We started from a 91-residue minibinder, modelled with its fifth helix lying against a bacterial DinB-like domain-containing protein.

The target sequence was: MPDTPAFLAQRLMTEGEKALAFFSNLKPEHWHIPIYSEGEIWTVRSVLAHFVTAERGFLELFADIRSGGMGASEDFDIDHYNAHQQQKTSTLSPADLLAQFRAVRAEMTALVASFTEDDLAKQGRHPFLGLTTLAEMVKMVYRHNQIHLRDLRQLLVEP

The starting binder was: SMLKRLLAGVEGDSFDEFADQIAERVARLSREEIKEILREIMEIFGEDDTEVLDRMTDDELADELISKVRVLYAMGFADFLLSGKSSDEDR

A model of the two together, with the target as the first chain:
């Protein structure tokens, strides 16, 4: 199956709706449950905030690489970046975060739909994947959501 | 599991070394072994349209497997699956 702009944009939209459905169906008490504790404590709310801020960063990264940039620096400290973003988003309500995620995913979907196949072949450095193509970086956007959602579903399965 | 077997003993010190080892292992797998591992990985990703695998060429299946394993490595799932580290340790 070829990784065309249309196919990838459709995957972003489909996987975004799955994430929105998951978070929109949470009970109020679910948002405060801790999920990751190695380092700073992350809650269910923190994961949605992370989706929003990470995707904003990826919008800038993809635009940079599309225009001929090199992508992320080798010494980019993603843990420090994530901790800073968690602090900056600490007062946003779940409703605010849902709205922000919907907006940023719509923006990402539109950006990717505007790519050419030549754009998708451009290479740069991704903070997680290393040196790779924009096509692989776009797939990482929704695969990143999928993996965190797996952890969240396991956390919230009834004991 | 077949995914654990694919990743077993991969203790690479760099992303490139990990990727090279996985590509070599994947090259020795049959089409049906690749599809079985992909079904395990699709379950991790929450993807249920496994019938698409039957329509893919051998090269497409191998490329897809390597692409997905790369994501698992990048997000630390490879260490989780290989070392016996569980998600319970992240609570």
């Amino acid at each position: 199956m070829p990784d065309t702009p249309a196919f990838l944009a459709q995957r972003l939209m489909t996987e975004g709706e799955k994430a929105l459905a998951f978070f929109s169906n949470l009970k109020p008490e679910h948002w405060h449950i801790p999920i990751y504790s190695e380092g700073e404590i992350w809650t269910v709310r923190s994961v949605l905030a992370h989706f929003v801020t990470a995707e904003r960063g990826f919008l800038e990264l993809f635009a940079d690489i599309r225009s001929g940039g090199m992508g992320a620096s080798e010494d980019f400290d993603i843990d420090h970046y994530n901790a800073h973003q968690q602090q900056k988003t600490s007062t946003l309500s779940p409703a605010d975060l849902l709205a922000q995620f919907r907006a940023v995913r719509a923006e990402m979907t539109a950006l990717v739909a505007s790519f050419t196949e030549d754009d998708l072949a451009k290479q740069g450095r991704h903070p997680f994947l290393g040196l790779t193509t924009l096509a692989e970086m776009v797939k990482m956007v929704y695969r990143h959501n999928q993996i965190h959602l797996r952890d969240l579903r396991q956390l919230l399965v009834e004991p | 599991s077949m995914l654990k077997r694919l990743l077993a003993g991969v203790e690479g010190d760099s992303f490139d070394e990990f990727a090279d080892q996985i590509a070599e292992r994947v090259a020795r797998l049959s089409r049906e072994e690749i599809k079985e591992i992909l079904r395990e990985i699709m379950e991790i990703f929450g993807e249920d349209d496994t019938e698409v695998l039957d329509r893919m060429t051998d090269d497409e299946l191998a490329d897809e497997l390597i692409s997905k394993v790369r994501v698992l490595y990048a997000m630390g799932f490879a260490d989780f699956l290989l070392s016996g580290k569980s998600s319970d340790e992240d609570r």

Much of the interface gathered around the target's R143. From binder helix 5, E64 formed a salt bridge with it, S67 hydrogen-bonded to it, and V71 rested against it. Binder A74 and M75 added nonpolar contacts nearby, while F45 came in from helix 3 and E47 paired with the target's R11. All structures and binding outcomes here were a computer model's predictions, not measurements.

Our first round tried F15W in binder helix 2, where the phenylalanine grazed target L129. The variant ranked far worse, and the start remained the parent sequence, the best design so far. The model could not place the binder reliably; perhaps the larger indole did not fit.

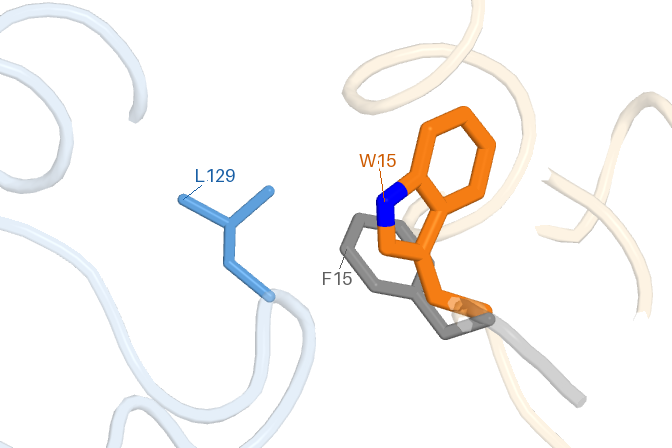
F15W beside target L129, with the old side chain in gray, the new one in orange and target residues in blue. Each close-up shows one of several predicted models, with close polar atoms joined by dashes; the text goes by what most predictions agree on, which may be fewer bonds.

Next came V52F, at a helix 4 valine with no consistent target contact. This was predicted to impair binding and was dropped. The phenylalanine reached target M1, but binder E60 lost its hydrogen bond to the M1 backbone, possibly a poor exchange.

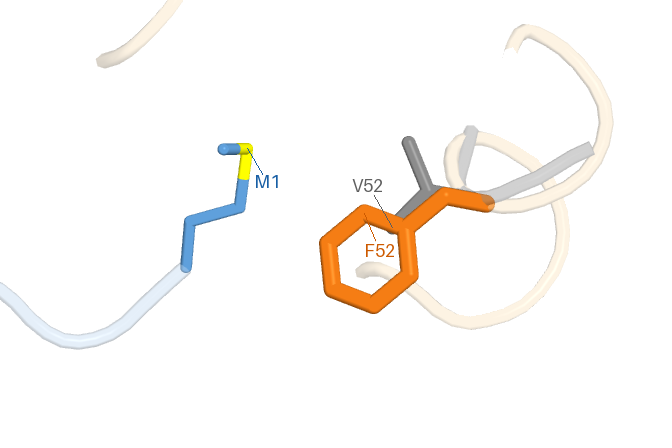
V52F, shown with target M1.

D88R reversed a charge in the binder's tail, where the aspartate had no regular partner on the target. It ranked better and entered the parent sequence. The arginine found no lasting partner either, though binder R70 gained a hydrogen bond to the backbone of target L129. Any benefit may have been indirect.

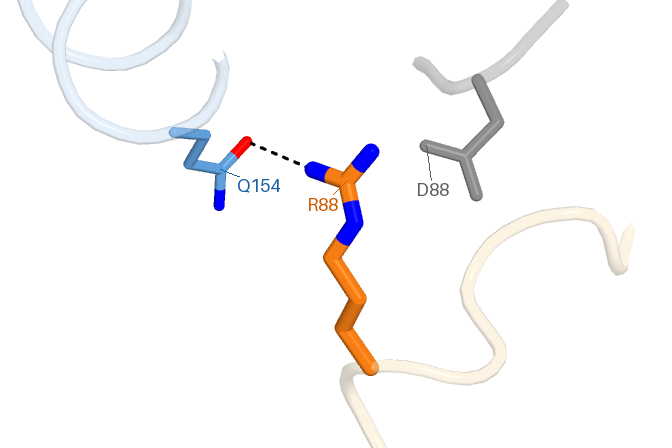
D88R near target Q154, with the old binder laid onto the new pose.

The fourth round combined M56F, in a binder loop, with E60K in helix 5. Both original residues lightly brushed target M1. The pair was expected to make a much weaker binder and was discarded. No trustworthy pose emerged, and this round could not separate the two mutations.

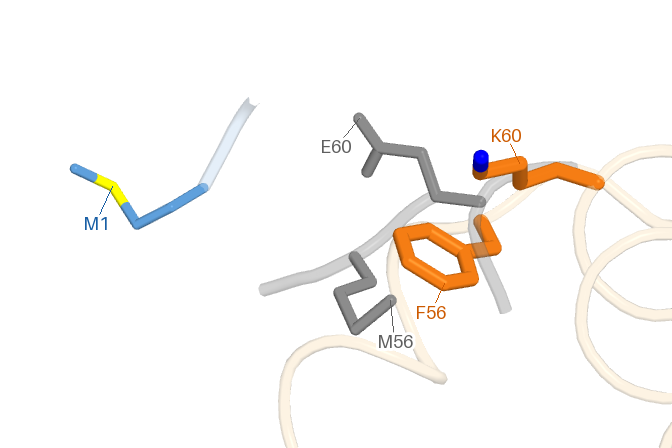
M56F and E60K, with target M1.

F15L put a smaller, aliphatic side chain where the binder's ring skimmed target L129. It ranked far worse, so phenylalanine stayed. Leucine did settle against L129, but binder K68 and M75 lost their packing with target R143 and H148, respectively. A local gain may have come at the expense of helix 5's seating.

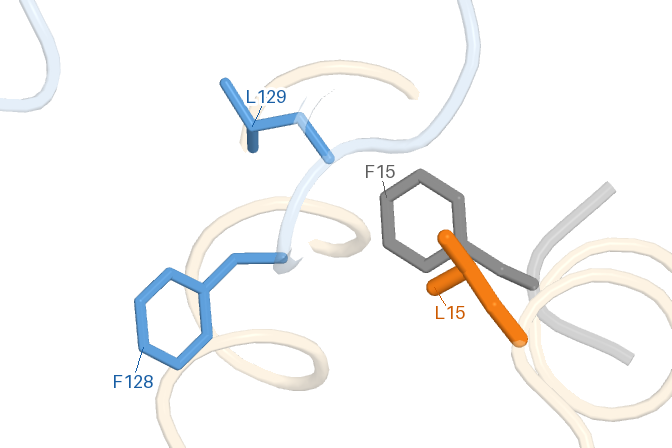
F15L beside target F128 and L129.

Back in the binder's tail, D90R replaced an aspartate that made no persistent target contact. The mutation was predicted to improve binding, and it was kept. The arginine lay against target Y36 and W42 and hydrogen-bonded to the backbone of target E38, while its own backbone bonded to target N82. Binder R70 also gained a bond to target T132. Arginine's long reach and flat, charged tip suit aromatic surfaces, which plausibly gave the tail an anchor.

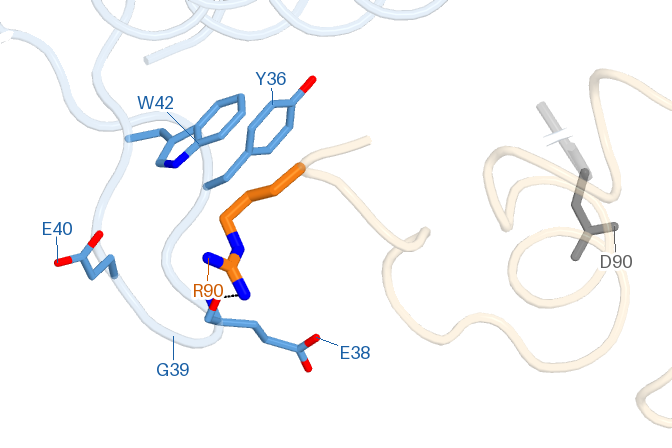
D90R with target Y36, E38 and W42, the old binder overlaid on the new pose.

Round seven paired F77L with E89V. Binder F77, in helix 6, leaned on target R150, and the tail's E89 just reached target E38 and H148. The ranking hardly moved, and neither mutation was retained. Leucine now met target I147, valine brushed target Y36 and H148, and the neighbouring binder arginines added contacts. Gains and losses may have cancelled.

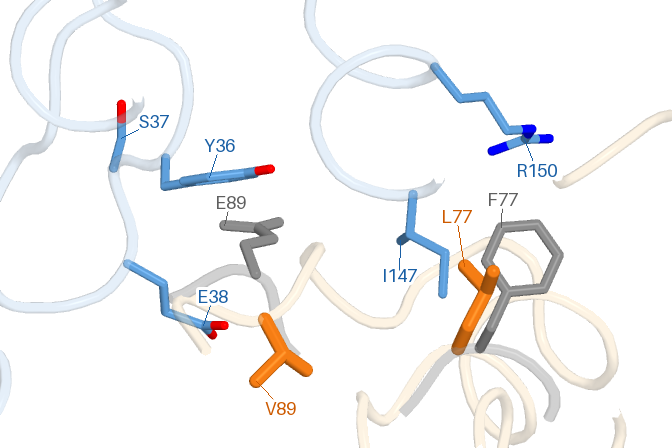
F77L and E89V among target Y36, E38, I147 and R150.

Then E60K was tried alone, at a binder glutamate that now hydrogen-bonded to the backbone of target M1. Predicted binding was severely impaired, and the glutamate stayed. Lysine held no target contact, and although binder E47 gained a salt bridge to target R143, both it and binder F45 lost contacts with target Q146. Lysine cannot accept a hydrogen bond as glutamate does, which probably loosened this edge.

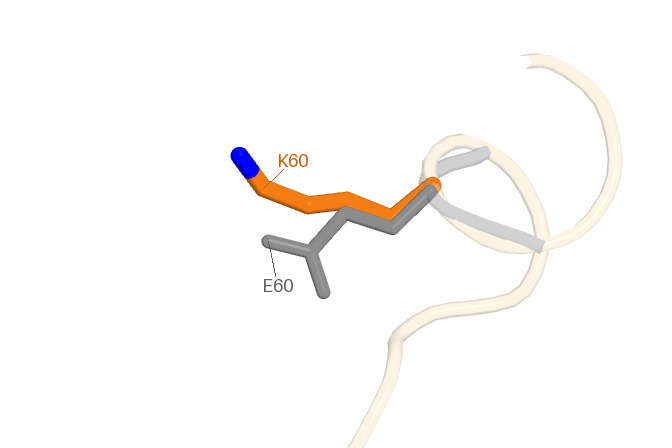
E60K, with the old binder laid onto the new pose and no target residue close enough to draw.

I44W enlarged a helix 3 residue sitting at the fringe of target I147 and R150. The result ranked far worse and was set aside. Tryptophan pressed against R150, and some packing appeared elsewhere, but binder F45 and K68 both lost theirs with target R143. The bulk may have levered the binder away from that central arginine.

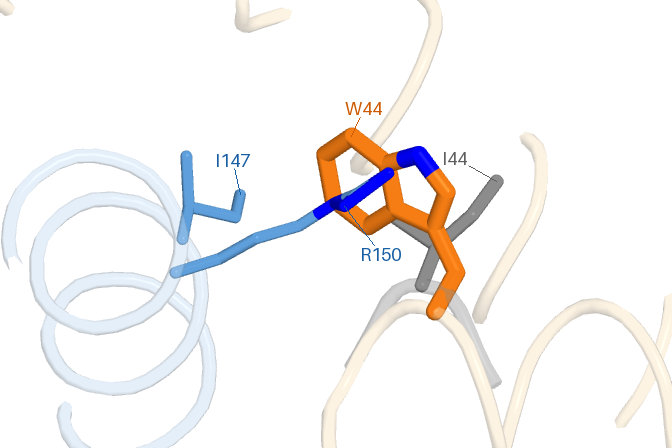
I44W beside target I147 and R150.

M75I changed a helix 5 methionine nestled among target M140, H144, I147 and H148. We got a variant expected to be a weaker binder, so methionine remained. Of those partners, isoleucine kept only I147. A short, branched side chain apparently could not follow the surface as flexible methionine did.

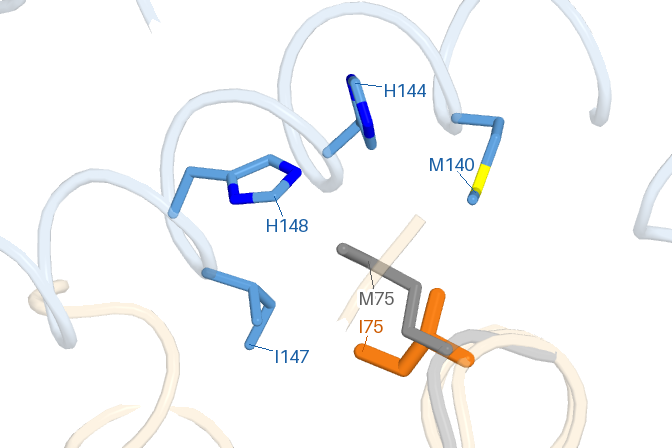
M75I among target M140, H144, I147 and H148.

In round eleven, E89I replaced the tail glutamate that lightly touched target E38 and H148. It ranked about level, leaving the parent sequence unchanged. Isoleucine only grazed target Y36 and H148, perhaps too little to matter, and new contacts from binder R70, R88 and R91 brought no evident advantage.

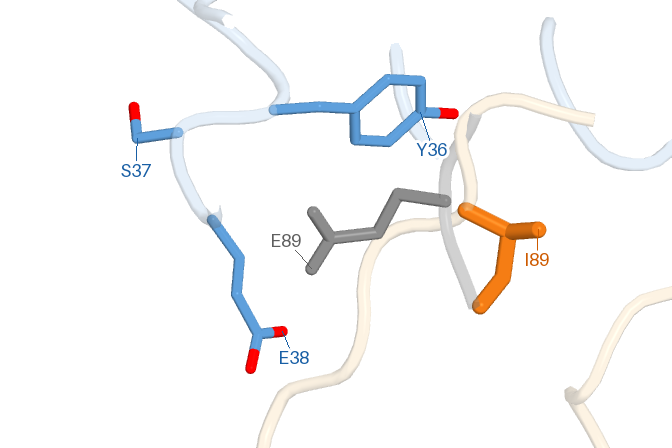
E89I with target Y36, S37 and E38.

S67Y altered the helix 5 serine that hydrogen-bonded to both target E136 and R143. The model predicted a much weaker binder, and serine was retained. Tyrosine bonded to and lay against E136 but no longer bridged to R143, while binder E47 switched its salt bridge from target R11 to R143. The ring seemed too large to fit without rearranging the interface.

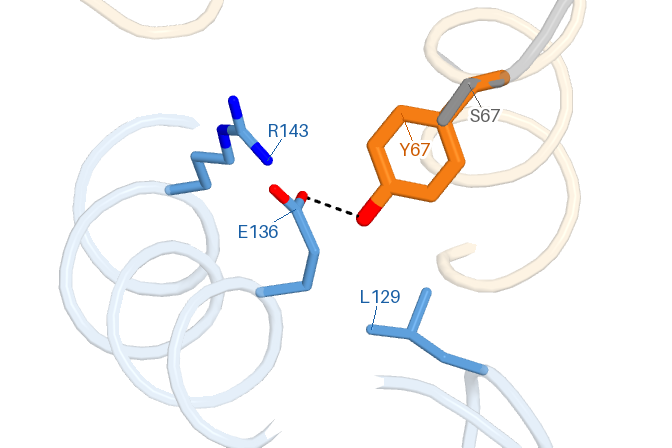
S67Y with target L129, E136 and R143, the old binder overlaid on the new pose.

The next round combined F15L with D63H. Binder F15 rested on target L129, while D63, in helix 5, had no stable target contact. Together they ranked better, and both joined the parent sequence. Leucine kept the L129 contact and histidine hydrogen-bonded to target E136, although binder R70 and R91 lost some hydrogen bonds. Replacing an acid near E136 with a donor was a plausible explanation, given how F15L had fared alone. But D63H was never tried separately, and the parent sequence had since acquired D90R.

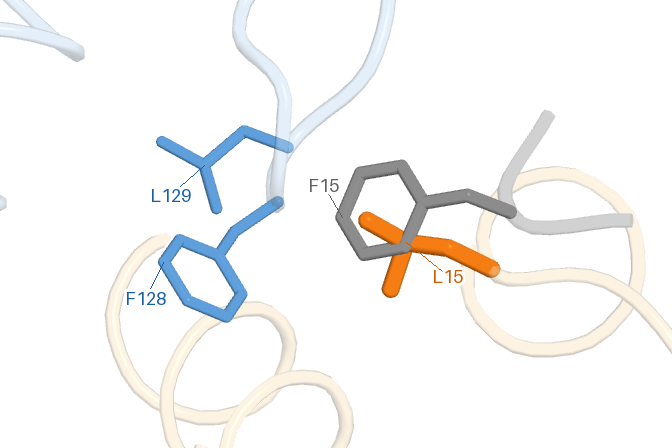
The F15L mutation of this pair, beside target F128 and L129.

A19M lengthened a helix 2 alanine that did not engage the target. Predicted binding was essentially unchanged, and alanine stayed. Methionine did not engage it either, suggesting that this position lay outside the interface.

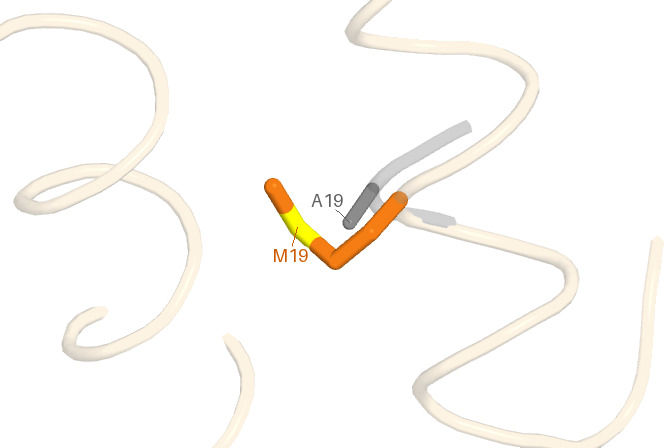
A19M, with no target residue near enough to draw.

R70G and R91Y arrived together. Binder R70, in helix 5, hydrogen-bonded to the backbone of target L129, and the terminal R91 skimmed target H144 and H148. This variant ranked far worse and was not kept. Its placement was too uncertain to read contacts from. Glycine removes a side chain and tends to destabilize helices, but either mutation could have been responsible.

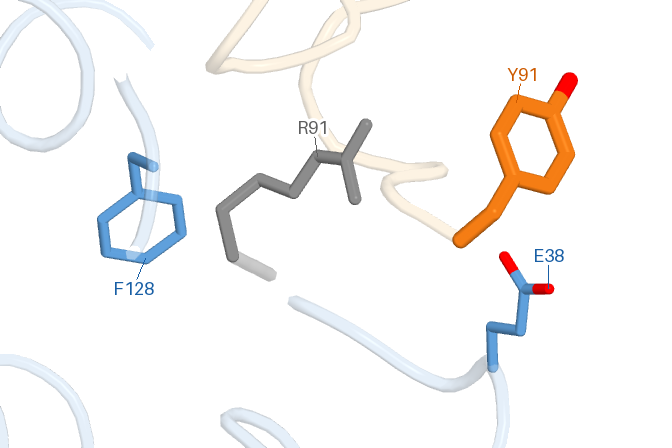
R91Y near target E38 and F128, with the variant laid onto the earlier design's pose.

F80E put an acid in helix 6, where the phenylalanine had no sustained target contact. The variant was expected to be a stronger binder and became the parent sequence. The glutamate sat near target D151, a like-charge pairing that did not explain the gain. However, binder R88 formed backbone-to-backbone hydrogen bonds with target S37 and E38, and target H148 now met binder R90 rather than M75. A better-seated tail may have been the reason.

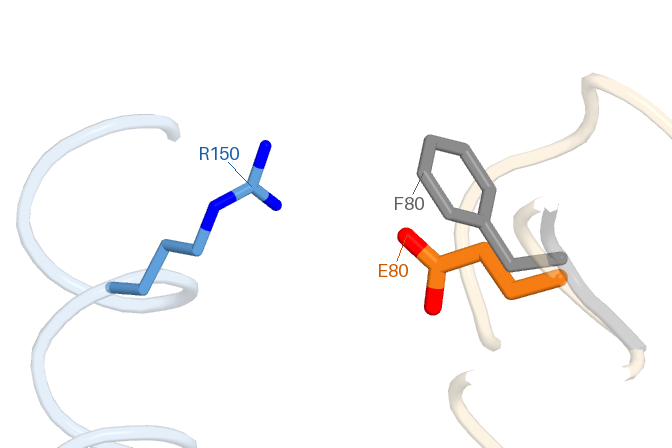
F80E beside target R150.

E64D shortened the helix 5 acid that formed a salt bridge with target R143. The two designs ranked about equally, so glutamate remained. Aspartate preserved the bridge, suggesting that charge mattered more than length here.

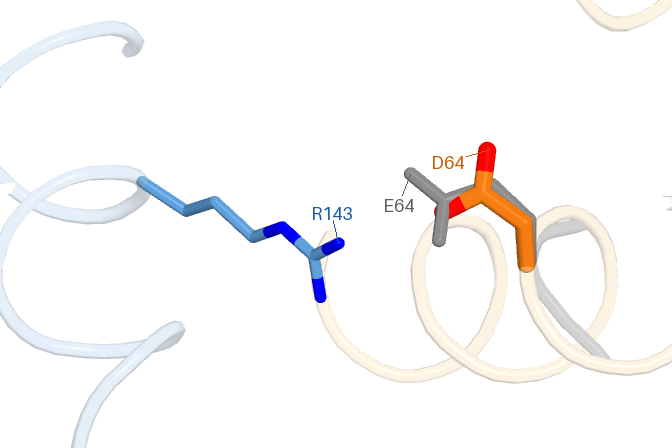
E64D with target R143.

E89L replaced the tail glutamate, which by now lay against target E38. It made no appreciable difference to predicted binding and was not adopted. Leucine lay against E38 too, so that contact apparently did not depend on charge.

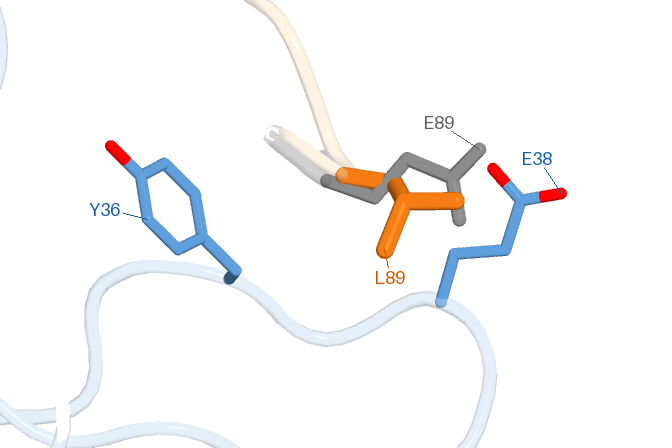
E89L beside target Y36 and E38.

The best design overall came from round sixteen. It carried F15L, D63H, F80E, D88R and D90R, ranked far better than the start, and had a confidently predicted interface.

Its sequence was: SMLKRLLAGVEGDSLDEFADQIAERVARLSREEIKEILREIMEIFGEDDTEVLDRMTDDELAHELISKVRVLYAMGFADELLSGKSSRERR

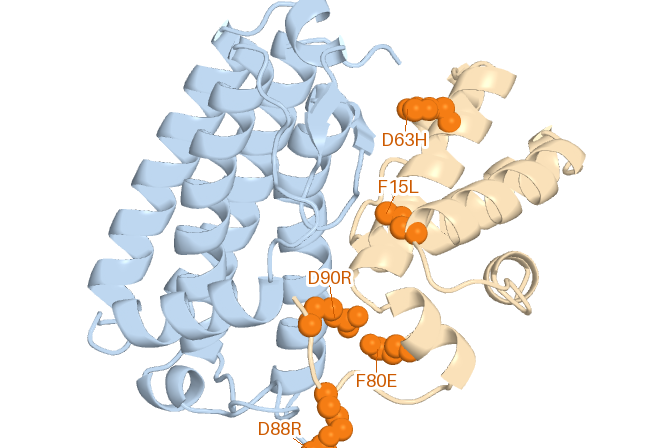
The whole final complex, with the target in pale blue, the binder in pale orange and side chains that differ from the start as orange spheres.

So what did this target want from a binder? The predictions favored a helix fitted closely around target R143, with an acid at binder position 64, a small hydrogen-bonding serine at 67, compact nonpolar residues at 71 and 74, and a flexible methionine at 75. Around that core, binder F45 covered target R143, Q146 and I147, binder E47 paired with target R11, and binder E60 held the backbone of target M1. Histidine at binder position 63, facing target E136, was favored together with leucine at 15.

They also favored an arginine-rich tail, with glutamate at 80 in the helix before it. In the final model, binder R90 lay against target Y36, I147 and H148 and paired with target D151, while binder R91 paired with target D79. Binder positions 19 and 89 tolerated the nonpolar replacements tried. What the predictions disfavored was added aromatic bulk at binder positions 15, 44, 52 and 67, leucine at 15 on its own, lysine at 60, isoleucine at 75, and the combination of R70G with R91Y.